Q: The target is a nucleic acid-binding protein from Coemansia: MFRSALACVSKPTGLTAGPMMNQKRGVQIFMNKAILIGNVGSDVKEFETKNGKMRATFPLATSNRYKDKEGNTLEQTSWHRIALGSTLAERAMRIIQKGAVVQVEGSIRYYTFTNKDGVEVNGSEINGSSFQVLSFPKRKTDEEGQDEDHTAEINTENS

The starting minibinder is: MEIIYKSKRGDYYLDLFEEGGKYAVFLYSDDEFFPLQLPKEKVEESEEYLNNIFDAFIEFVENQ

The two are predicted to dock like this:
């Protein structure tokens, strides 16, 4: 009988906290999904993890308008850290620009910085599974209305 | 949104701006970007708070 290869634990072990015991080793019973549409606040930054995997990150802004108790209209912007890996990171570096409107789907992950004085800084990120550019940043252009008044119309063309 | 404070430590940056009664902070480098929201009163109490957050960010990124 031949010795088997060393065991490689590559499967998820189902070590998720919470309700895993109520599924009797069944299917996934959780959902962690975020869908955001917003404005890209900075150019995409790319880095390589210590495992050699490529990652990219950028800030995405979403906003709400609301009224306070005094009836003033206020706008509250939320900034989200978008993290993309692998081929998504490479594509994001090519096509996502500051000012673009982007839809991102992914899962929410939380992190905490704790400094040496014990001050906790809590943050979150979206571990992106997909994105789509919905609008590119507009290039500044002149309004052409006045030029149409002065110039020949497009129907002067030869064909 | 206006940047009201900027700081740099080596290759790392902190930009602070005010957003809807809270402070928003961008902690970043060429490779990383972390947007955070911080309670306005803690930021206004002490410049040391931002300095400690900046230090914590750098340590966190370098230890990942």
């Amino acid at each position: 009988m031949f010795r088997s290869a060393l065991a490689c634990v590559s499967k998820p072990t189902g070590l998720t906290a919470g309700p895993m015991m109520n599924q009797k080793r069944g299917v996934q019973i959780f959902m962690n999904k975020a869908i955001l549409i917003g404005n890209v606040g900075s150019d995409v930054k790319e880095f390589e993890t210590k495992n050699g995997k490529m990652r990219a990150t950028f800030p995405l802004a979403t906003s709400n308008r609301y009224k306070d108790k005094e009836g003033n209209t206020l706008e509250q912007t939320s900034w989200h850290r978008i993290a993309l890996g692998s081929t998504l990171a490479e594509r994001a570096m090519r096509i996502i620009q500051k000012g673009a409107v982007v839809q991102v789907e992914g899962s929410i992950r939380y992190y905490t910085f704790t400094n040496k004085d014990g001050v906790e800084v809590n943050g979150s990120e979206i571990n992106g599974s997909s994105f789509q550019v919905l609008s590119f940043p507009k290039r500044k252009t002149d309004e052409e209305g006045q030029d149409e008044d002065h110039t020949a119309e497009i129907n002067t063309e030869n064909s | 949104m206006e940047i009201i404070y900027k700081s740099k430590r080596g290759d790392y940056y902190l930009d602070l701006f005010e957003e809807g009664g809270k402070y928003a902070v961008f902690l970043y480098s060429d490779d990383e970007f972390f947007p955070l929201q911080l309670p306005k009163e803690k930021v206004e109490e002490s410049e040391e708070y931002l300095n400690n957050i900046f230090d914590a960010f750098i340590e966190f990124v370098e230890n990942q």

A: All structures and binding effects here are computed predictions, not experimental findings.

Q: The first trial changes the binder with Glu19→Asn, Lys22→Glu and Asp31→Ser. Strand residue Glu19 hydrogen-bonds to and rests against target Thr77, Lys22 grazes target Gln76, and loop residue Asp31 skims the target around Glu46. True or false: these changes are predicted to favor binding.

A: True, by a large margin, so this becomes the baseline, the best design so far. Asn19 keeps only the bond to Thr77's backbone, Glu22 loses touch, and Ser31 still skims. Removing a negative charge near Glu46 may help, but the contacts don't explain the gain.

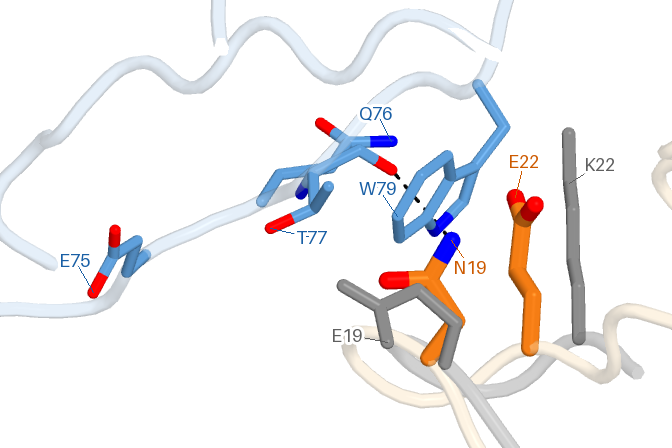
Glu19→Asn and Lys22→Glu near target Gln76 and Thr77, with old side chains gray, new ones orange and target residues blue. In every panel, a dashed line is a polar contact in that particular model; the text follows the consensus of the predictions, so the two can differ.

Q: How would binding shift with Phe26→Trp, Phe33→Glu and Asp55→Asn? Strand residues Phe26 and Phe33 meet target Trp79 and Ser42, Lys45 and Pro59, respectively; helix residue Asp55 brushes target Asn115.

A: It is predicted to weaken sharply, with no reliable placement of the binder. Putting a charge where Phe33's ring covers Pro59 is one plausible cause.

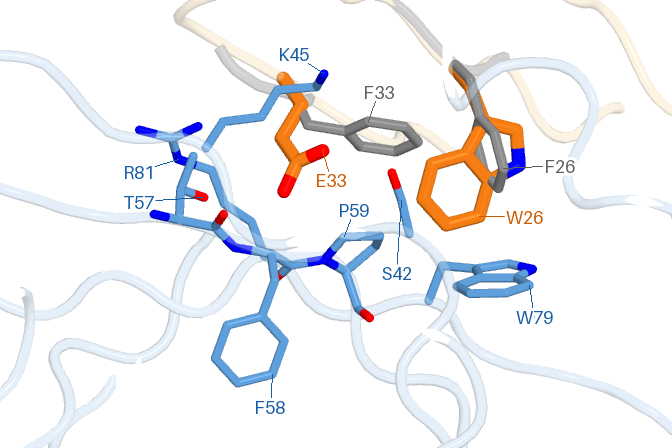
Phe33→Glu and Phe26→Trp, laid onto the baseline's pose, near target Lys45, Pro59 and Trp79.

Q: Asn19 bonds to target Thr77's backbone, Gln37 grazes that residue, and loop residue Gly21 has no lasting partner. Are Asn19→Phe, Gly21→Lys and Gln37→Lys likely to make the binder stickier?

A: No, likely far less sticky, and its position is uncertain. Phenylalanine's side chain cannot hydrogen-bond, and losing glycine may strain the loop.

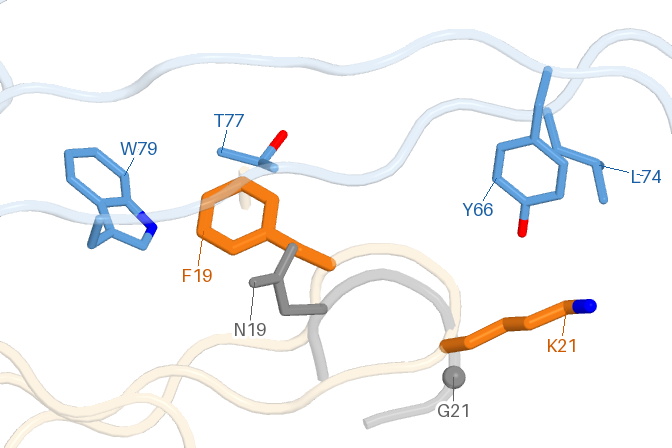
Asn19→Phe and Gly21→Lys near target Thr77 and Trp79.

Q: Are Ser31→Gln, Glu32→Met and Pro35→Tyr a gain or a loss? Ser31 skims the target, loop residue Glu32 lies against target Phe47 and salt-bridges Arg81, and strand residue Pro35 meets target Trp79 and Arg81.

A: A large predicted loss, without a dependable docking position. Methionine cannot pair with Arg81, and tyrosine may be too bulky for proline's place.

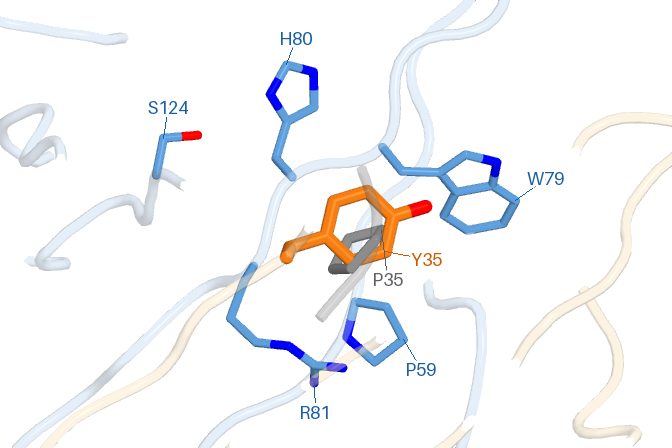
Pro35→Tyr near target Trp79, His80 and Arg81.

Q: Ile3 has no regular partner, Asn19 bonds to target Thr77, and Asp55 brushes target Asn115. True or false: Ile3→Lys, Asn19→Phe and Asp55→Ser should favor binding.

A: False; they are predicted to disfavor it heavily. Phe19 rests against target Thr77 and Trp79, and Ser55 hydrogen-bonds to Asn115. These contacts may not repay the lost bond to Thr77, or Lys3 may unsettle the binder's first strand.

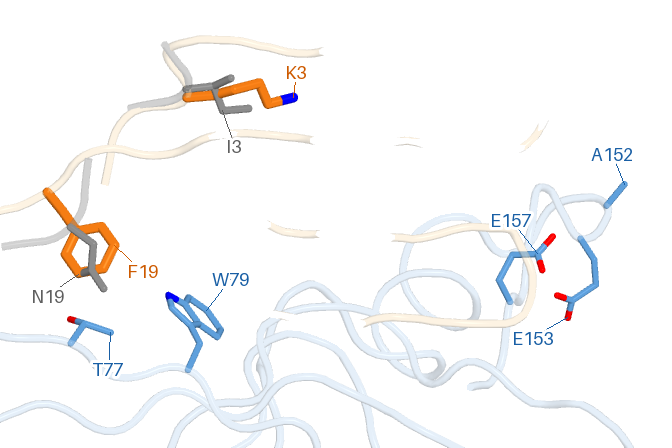
Asn19→Phe and Ile3→Lys near target Thr77 and Trp79.

Q: How would binding shift with Tyr13→Gln and Asn52→Thr? Strand residue Tyr13 lacks a consistent partner, while helix residue Asn52 leans on target Val119.

A: It would probably weaken greatly; no trustworthy arrangement emerges. Tyr13 may support the binder's fold, or branched threonine may suit the helix poorly.

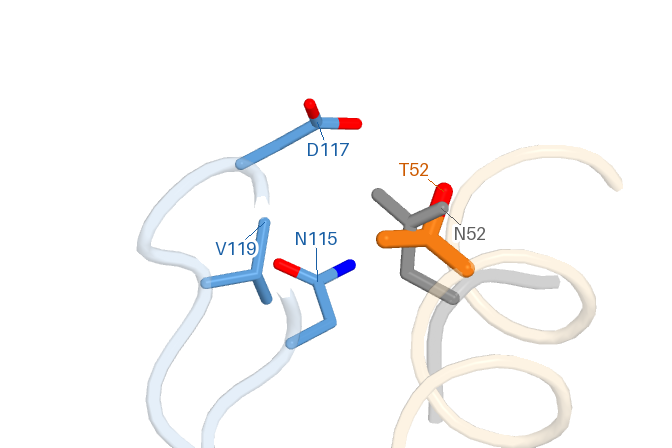
Asn52→Thr near target Asn115 and Val119.

Q: Are Glu32→Gln and Phe60→Tyr likely to make the binder stickier? Glu32 meets target Phe47 and salt-bridges Arg81, and helix residue Phe60 lies against target Phe113.

A: Yes, likely stickier, and both enter the baseline. Gln32 stays against Phe47 and hydrogen-bonds to Arg81, while Tyr60 preserves the ring contact. A neutral partner apparently suffices for Arg81, though neither change can be credited alone.

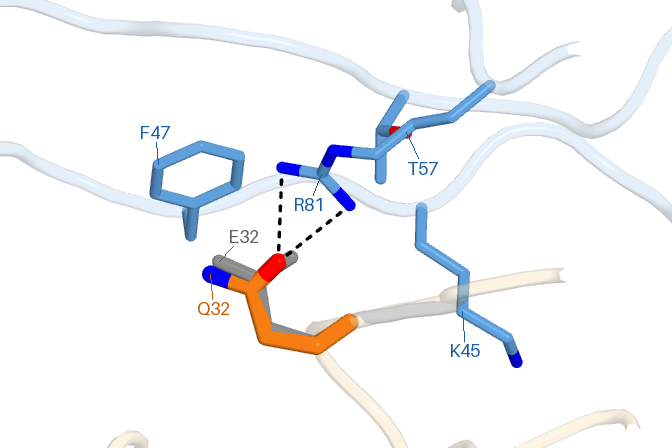
Glu32→Gln near target Phe47 and Arg81.

Q: Are Ser46→Asp, Asn52→Gly and Glu62→Lys a gain or a loss? Of the three, only Asn52 touches the target consistently, at Val119.

A: A predicted gain, and all three carry forward. Gly52's backbone hydrogen-bonds to target Asn115, binder Asp55 settles against Asn115, and binder Ala56 reaches target Thr114. Binder Leu36 trades target Tyr111 for Val121. The helix may sit closer, although Asp46 and Lys62 could help indirectly.

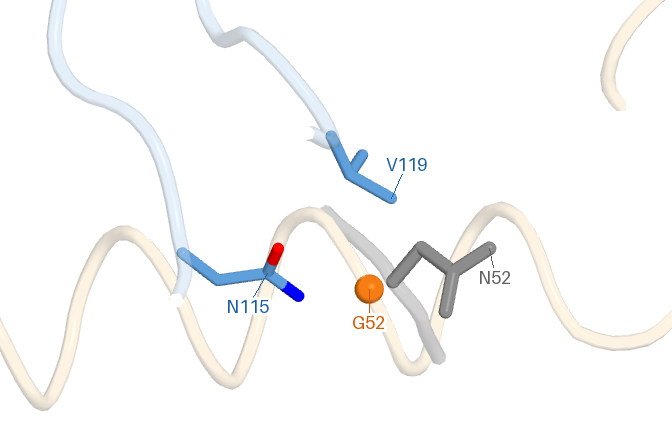
Asn52→Gly near target Asn115 and Val119.

Q: Met1 touches target Trp79, strand residue Phe34 nestles among target Arg81, Tyr111 and Phe113, and Gln64 grazes target Phe47 and Lys50. True or false: Met1→Leu, Phe34→Asn and Gln64→Arg should favor binding.

A: False; a steep decline is predicted. Leu1 keeps Trp79, and Asn34 hydrogen-bonds to Arg81 and Tyr111 but loses Phe113. Arg64 reaches Phe47 while bringing positive charge near Arg81. Both lost aromatic packing and repulsion may contribute.

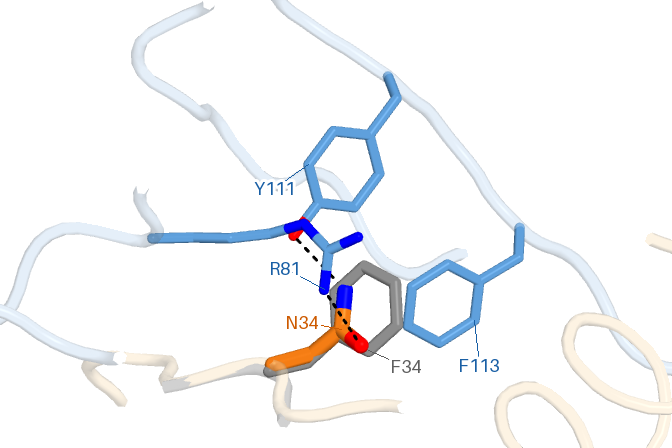
Phe34→Asn near target Arg81, Tyr111 and Phe113.

Q: How would binding shift with Tyr28→Gly, Phe33→Met and Asp55→Glu? Strand residue Tyr28 brushes target Lys45, Phe33 covers target Ser42, Lys45 and Pro59, and Asp55 meets target Asn115.

A: It would likely weaken a great deal. Gly28 loses contact, Met33 misses Ser42, and Glu55 approaches the like-charged target Asp117. Glycine may also loosen the binder's sheet.

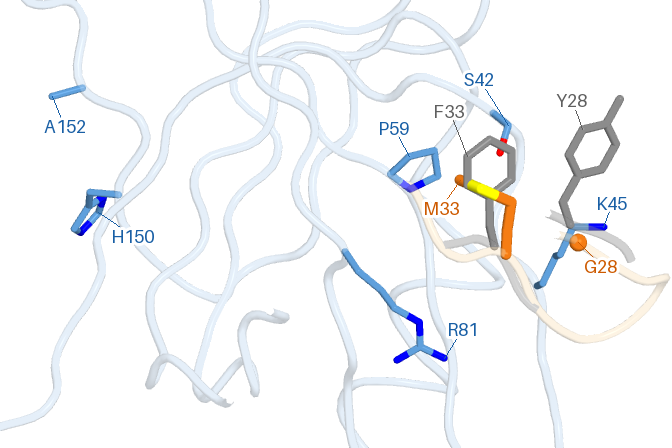
Phe33→Met and Tyr28→Gly near target Ser42, Lys45 and Pro59.

Q: Tyr28 and loop residue Asp30 graze target Lys45, while strand residue Leu36 rests against target Val121. Are Tyr28→Leu, Asp30→Ser and Leu36→His likely to make the binder stickier?

A: No, likely much less sticky. His36 keeps Val121 and hydrogen-bonds to target Tyr111 and the backbone of Asn122, while binder Phe33 loses target Ser42. Burying a polar ring may cost more than those bonds return, and Ser30 removes a favorable charge near Lys45.

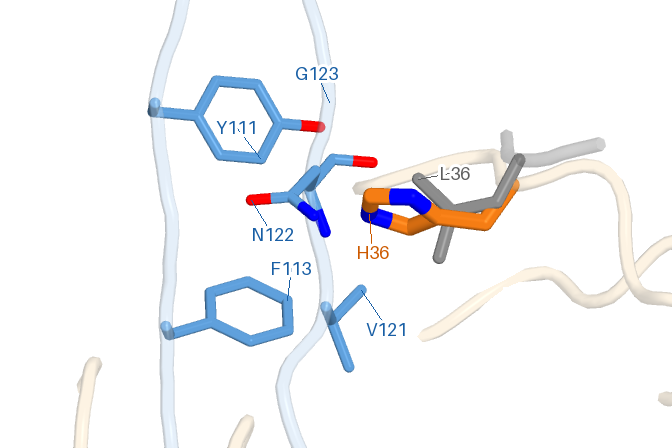
Leu36→His near target Tyr111, Val121 and Asn122.

Q: Are Lys6→Ser, Gly52→Lys and Tyr60→Phe a gain or a loss? Lys6 has no lasting partner, Gly52 bonds to target Asn115, and Tyr60 meets target Phe113.

A: Seemingly a wash in the predictions, so the baseline stays. Phe60 keeps Phe113, and Lys52 reaches target Val119, perhaps offsetting the helix contacts lost at target Thr114 and Asn115. Neither Gly52 nor Tyr60's hydroxyl appears essential.

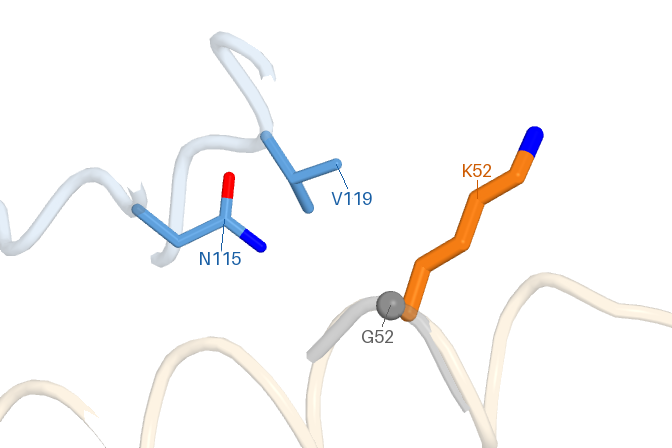
Gly52→Lys near target Asn115 and Val119.

Q: Loop residue Ser29 bonds through its backbone to target Lys45, Phe33 covers target Ser42, Lys45 and Pro59, and Phe34 meets target Arg81, Tyr111 and Phe113. True or false: Ser29→Tyr, Phe33→Leu and Phe34→Tyr should favor binding.

A: False; they are predicted to disfavor it strongly. Tyr34 keeps its neighbors and adds a hydrogen bond to Arg81, but Tyr29 loses contact and Leu33 gives up Ser42 and Lys45. A looser hold around Lys45 may be responsible.

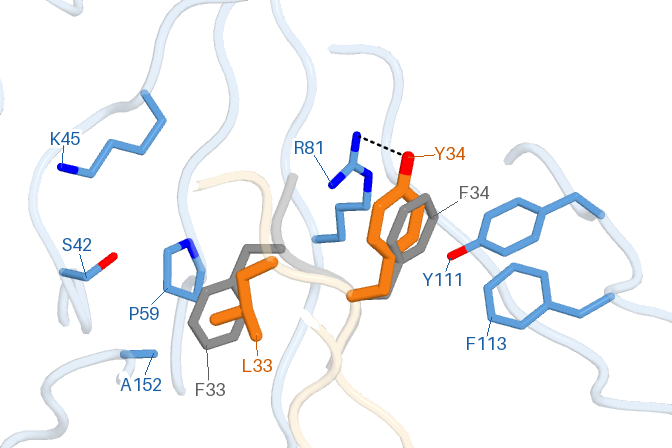
Phe33→Leu and Phe34→Tyr near target Lys45, Pro59, Arg81 and Tyr111.

Q: How would binding shift with Met1→Ser, Pro35→Glu and Leu36→Asp? Met1 and Pro35 touch target Trp79, Pro35 also meets Arg81, and Leu36 meets target Val121.

A: It would probably weaken drastically, and no convincing complex is predicted. Two acids replace nonpolar side chains in the contacting strand, where shedding their water is presumably costly.

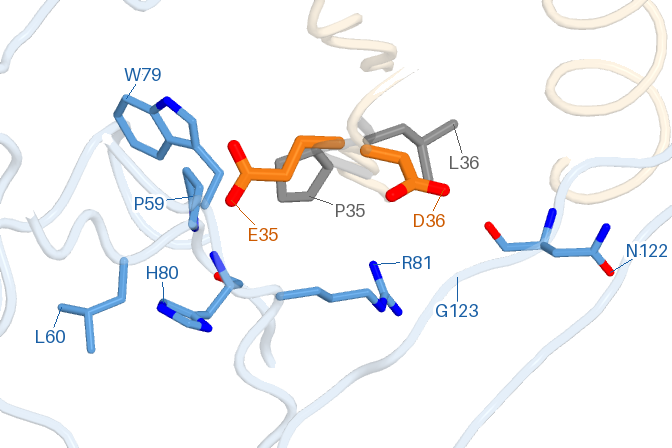
Pro35→Glu and Leu36→Asp, laid onto the baseline's pose, near target Trp79, Arg81 and Asn122.

Q: Asn19 bonds to target Thr77, Phe33 covers target Ser42, Lys45 and Pro59, and helix residue Ala56 sits against target Phe113, Thr114 and Asn115. Are Asn19→Gly, Phe33→Leu and Ala56→Met likely to make the binder stickier?

A: No, likely less sticky, though more moderately. Gly19 loses Thr77 and Leu33 misses Ser42. Met56 reaches target Val119 and Val121, but binder Leu36 and Ile53 lose Val121, and Gly52 loses its bond. The longer side chain may displace its neighbors.

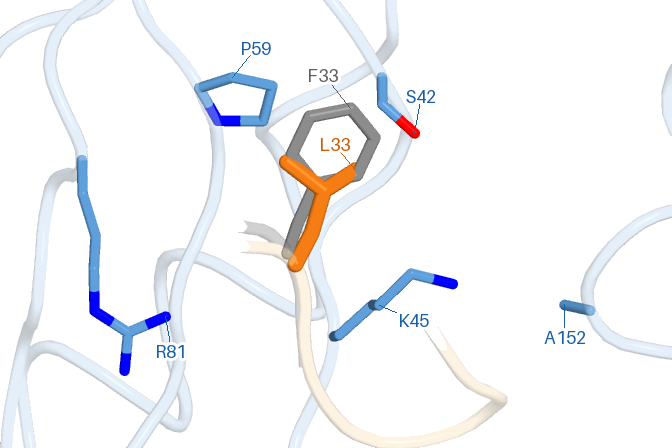
Phe33→Leu near target Ser42, Lys45 and Pro59.

Q: Are Phe17→Tyr, Phe26→Trp and Ser29→Asn a gain or a loss? Strand residue Phe17 has no regular partner, Phe26 meets target Trp79, and Ser29 bonds to target Lys45.

A: Seemingly a large loss in the predictions. Trp26 still meets Trp79, but Asn29 merely brushes Lys45 and binder Phe33 loses target Ser42. The bigger ring or the altered loop may shift this edge of the interface.

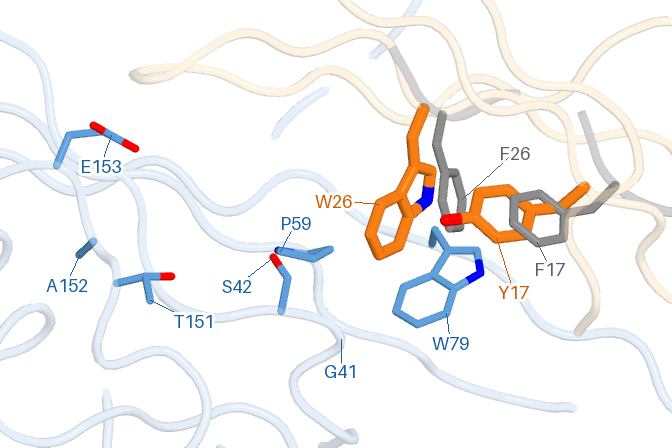
Phe26→Trp and Phe17→Tyr near target Ser42, Pro59 and Trp79.

Q: Phe34 and helix residue Phe57 both touch target Phe113, and Phe34 also meets Arg81 and Tyr111. True or false: Phe34→Met and Phe57→Leu should favor binding.

A: False; a large drop is predicted. Both lose Phe113: Met34 keeps Arg81 and Tyr111, and Leu57 meets target Val121 instead. Nonpolar character alone may not replace a cluster of rings.

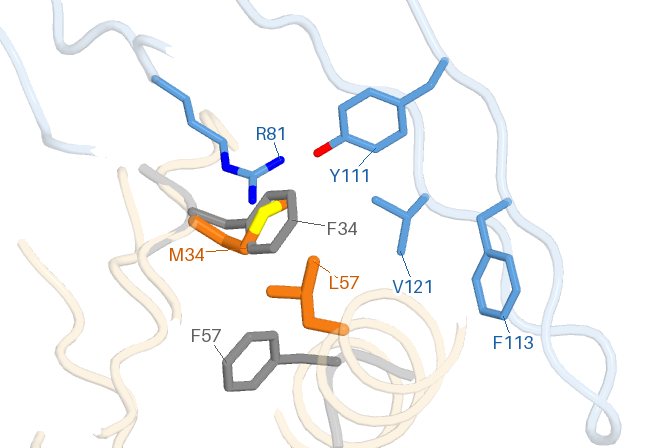
Phe34→Met and Phe57→Leu near target Tyr111, Phe113 and Val121.

Q: Which design is best overall?

A: The baseline carrying Glu19→Asn, Lys22→Glu, Asp31→Ser, Glu32→Gln, Ser46→Asp, Asn52→Gly, Phe60→Tyr and Glu62→Lys. It is predicted to bind far better than the start, with a confidently modelled interface: MEIIYKSKRGDYYLDLFENGGEYAVFLYSDSQFFPLQLPKEKVEEDEEYLNGIFDAFIEYVKNQ

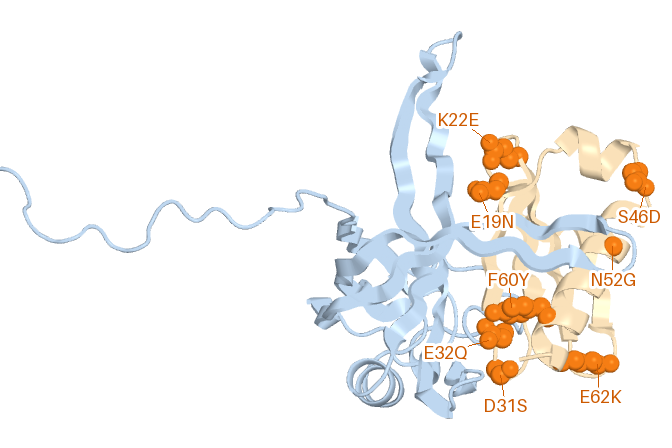
The whole final complex, with the target pale blue, the binder pale orange and side chains that differ from the start as orange spheres.

Q: What does this target want from a binder?

A: Changes come in groups, so individual preferences are inferences. The predictions favor a largely nonpolar strand at binder positions 33 to 36. Phe33 covers target Pro59 and bonds through its backbone to Arg81, Phe34 meets Tyr111 and Phe113, compact Pro35 meets Trp79, and Leu36 meets Val121. Binder Met1 and Phe26 also flank Trp79.

On the binder's helix, they favor aromatic rings at 57 and 60 and a small Ala56 against target Phe113, with Ile53 against Val121. Position 52 appears to accept glycine or lysine. Around the edges, they favor polar binder residues: Asn19 for target Thr77, Ser29 for Lys45 and Gln32 for Arg81.

They disfavor trading the central strand's nonpolar residues for polar or charged ones, even when hydrogen bonds result, as well as removing the rings around Phe113 or placing like charges beside target Arg81 and Asp117.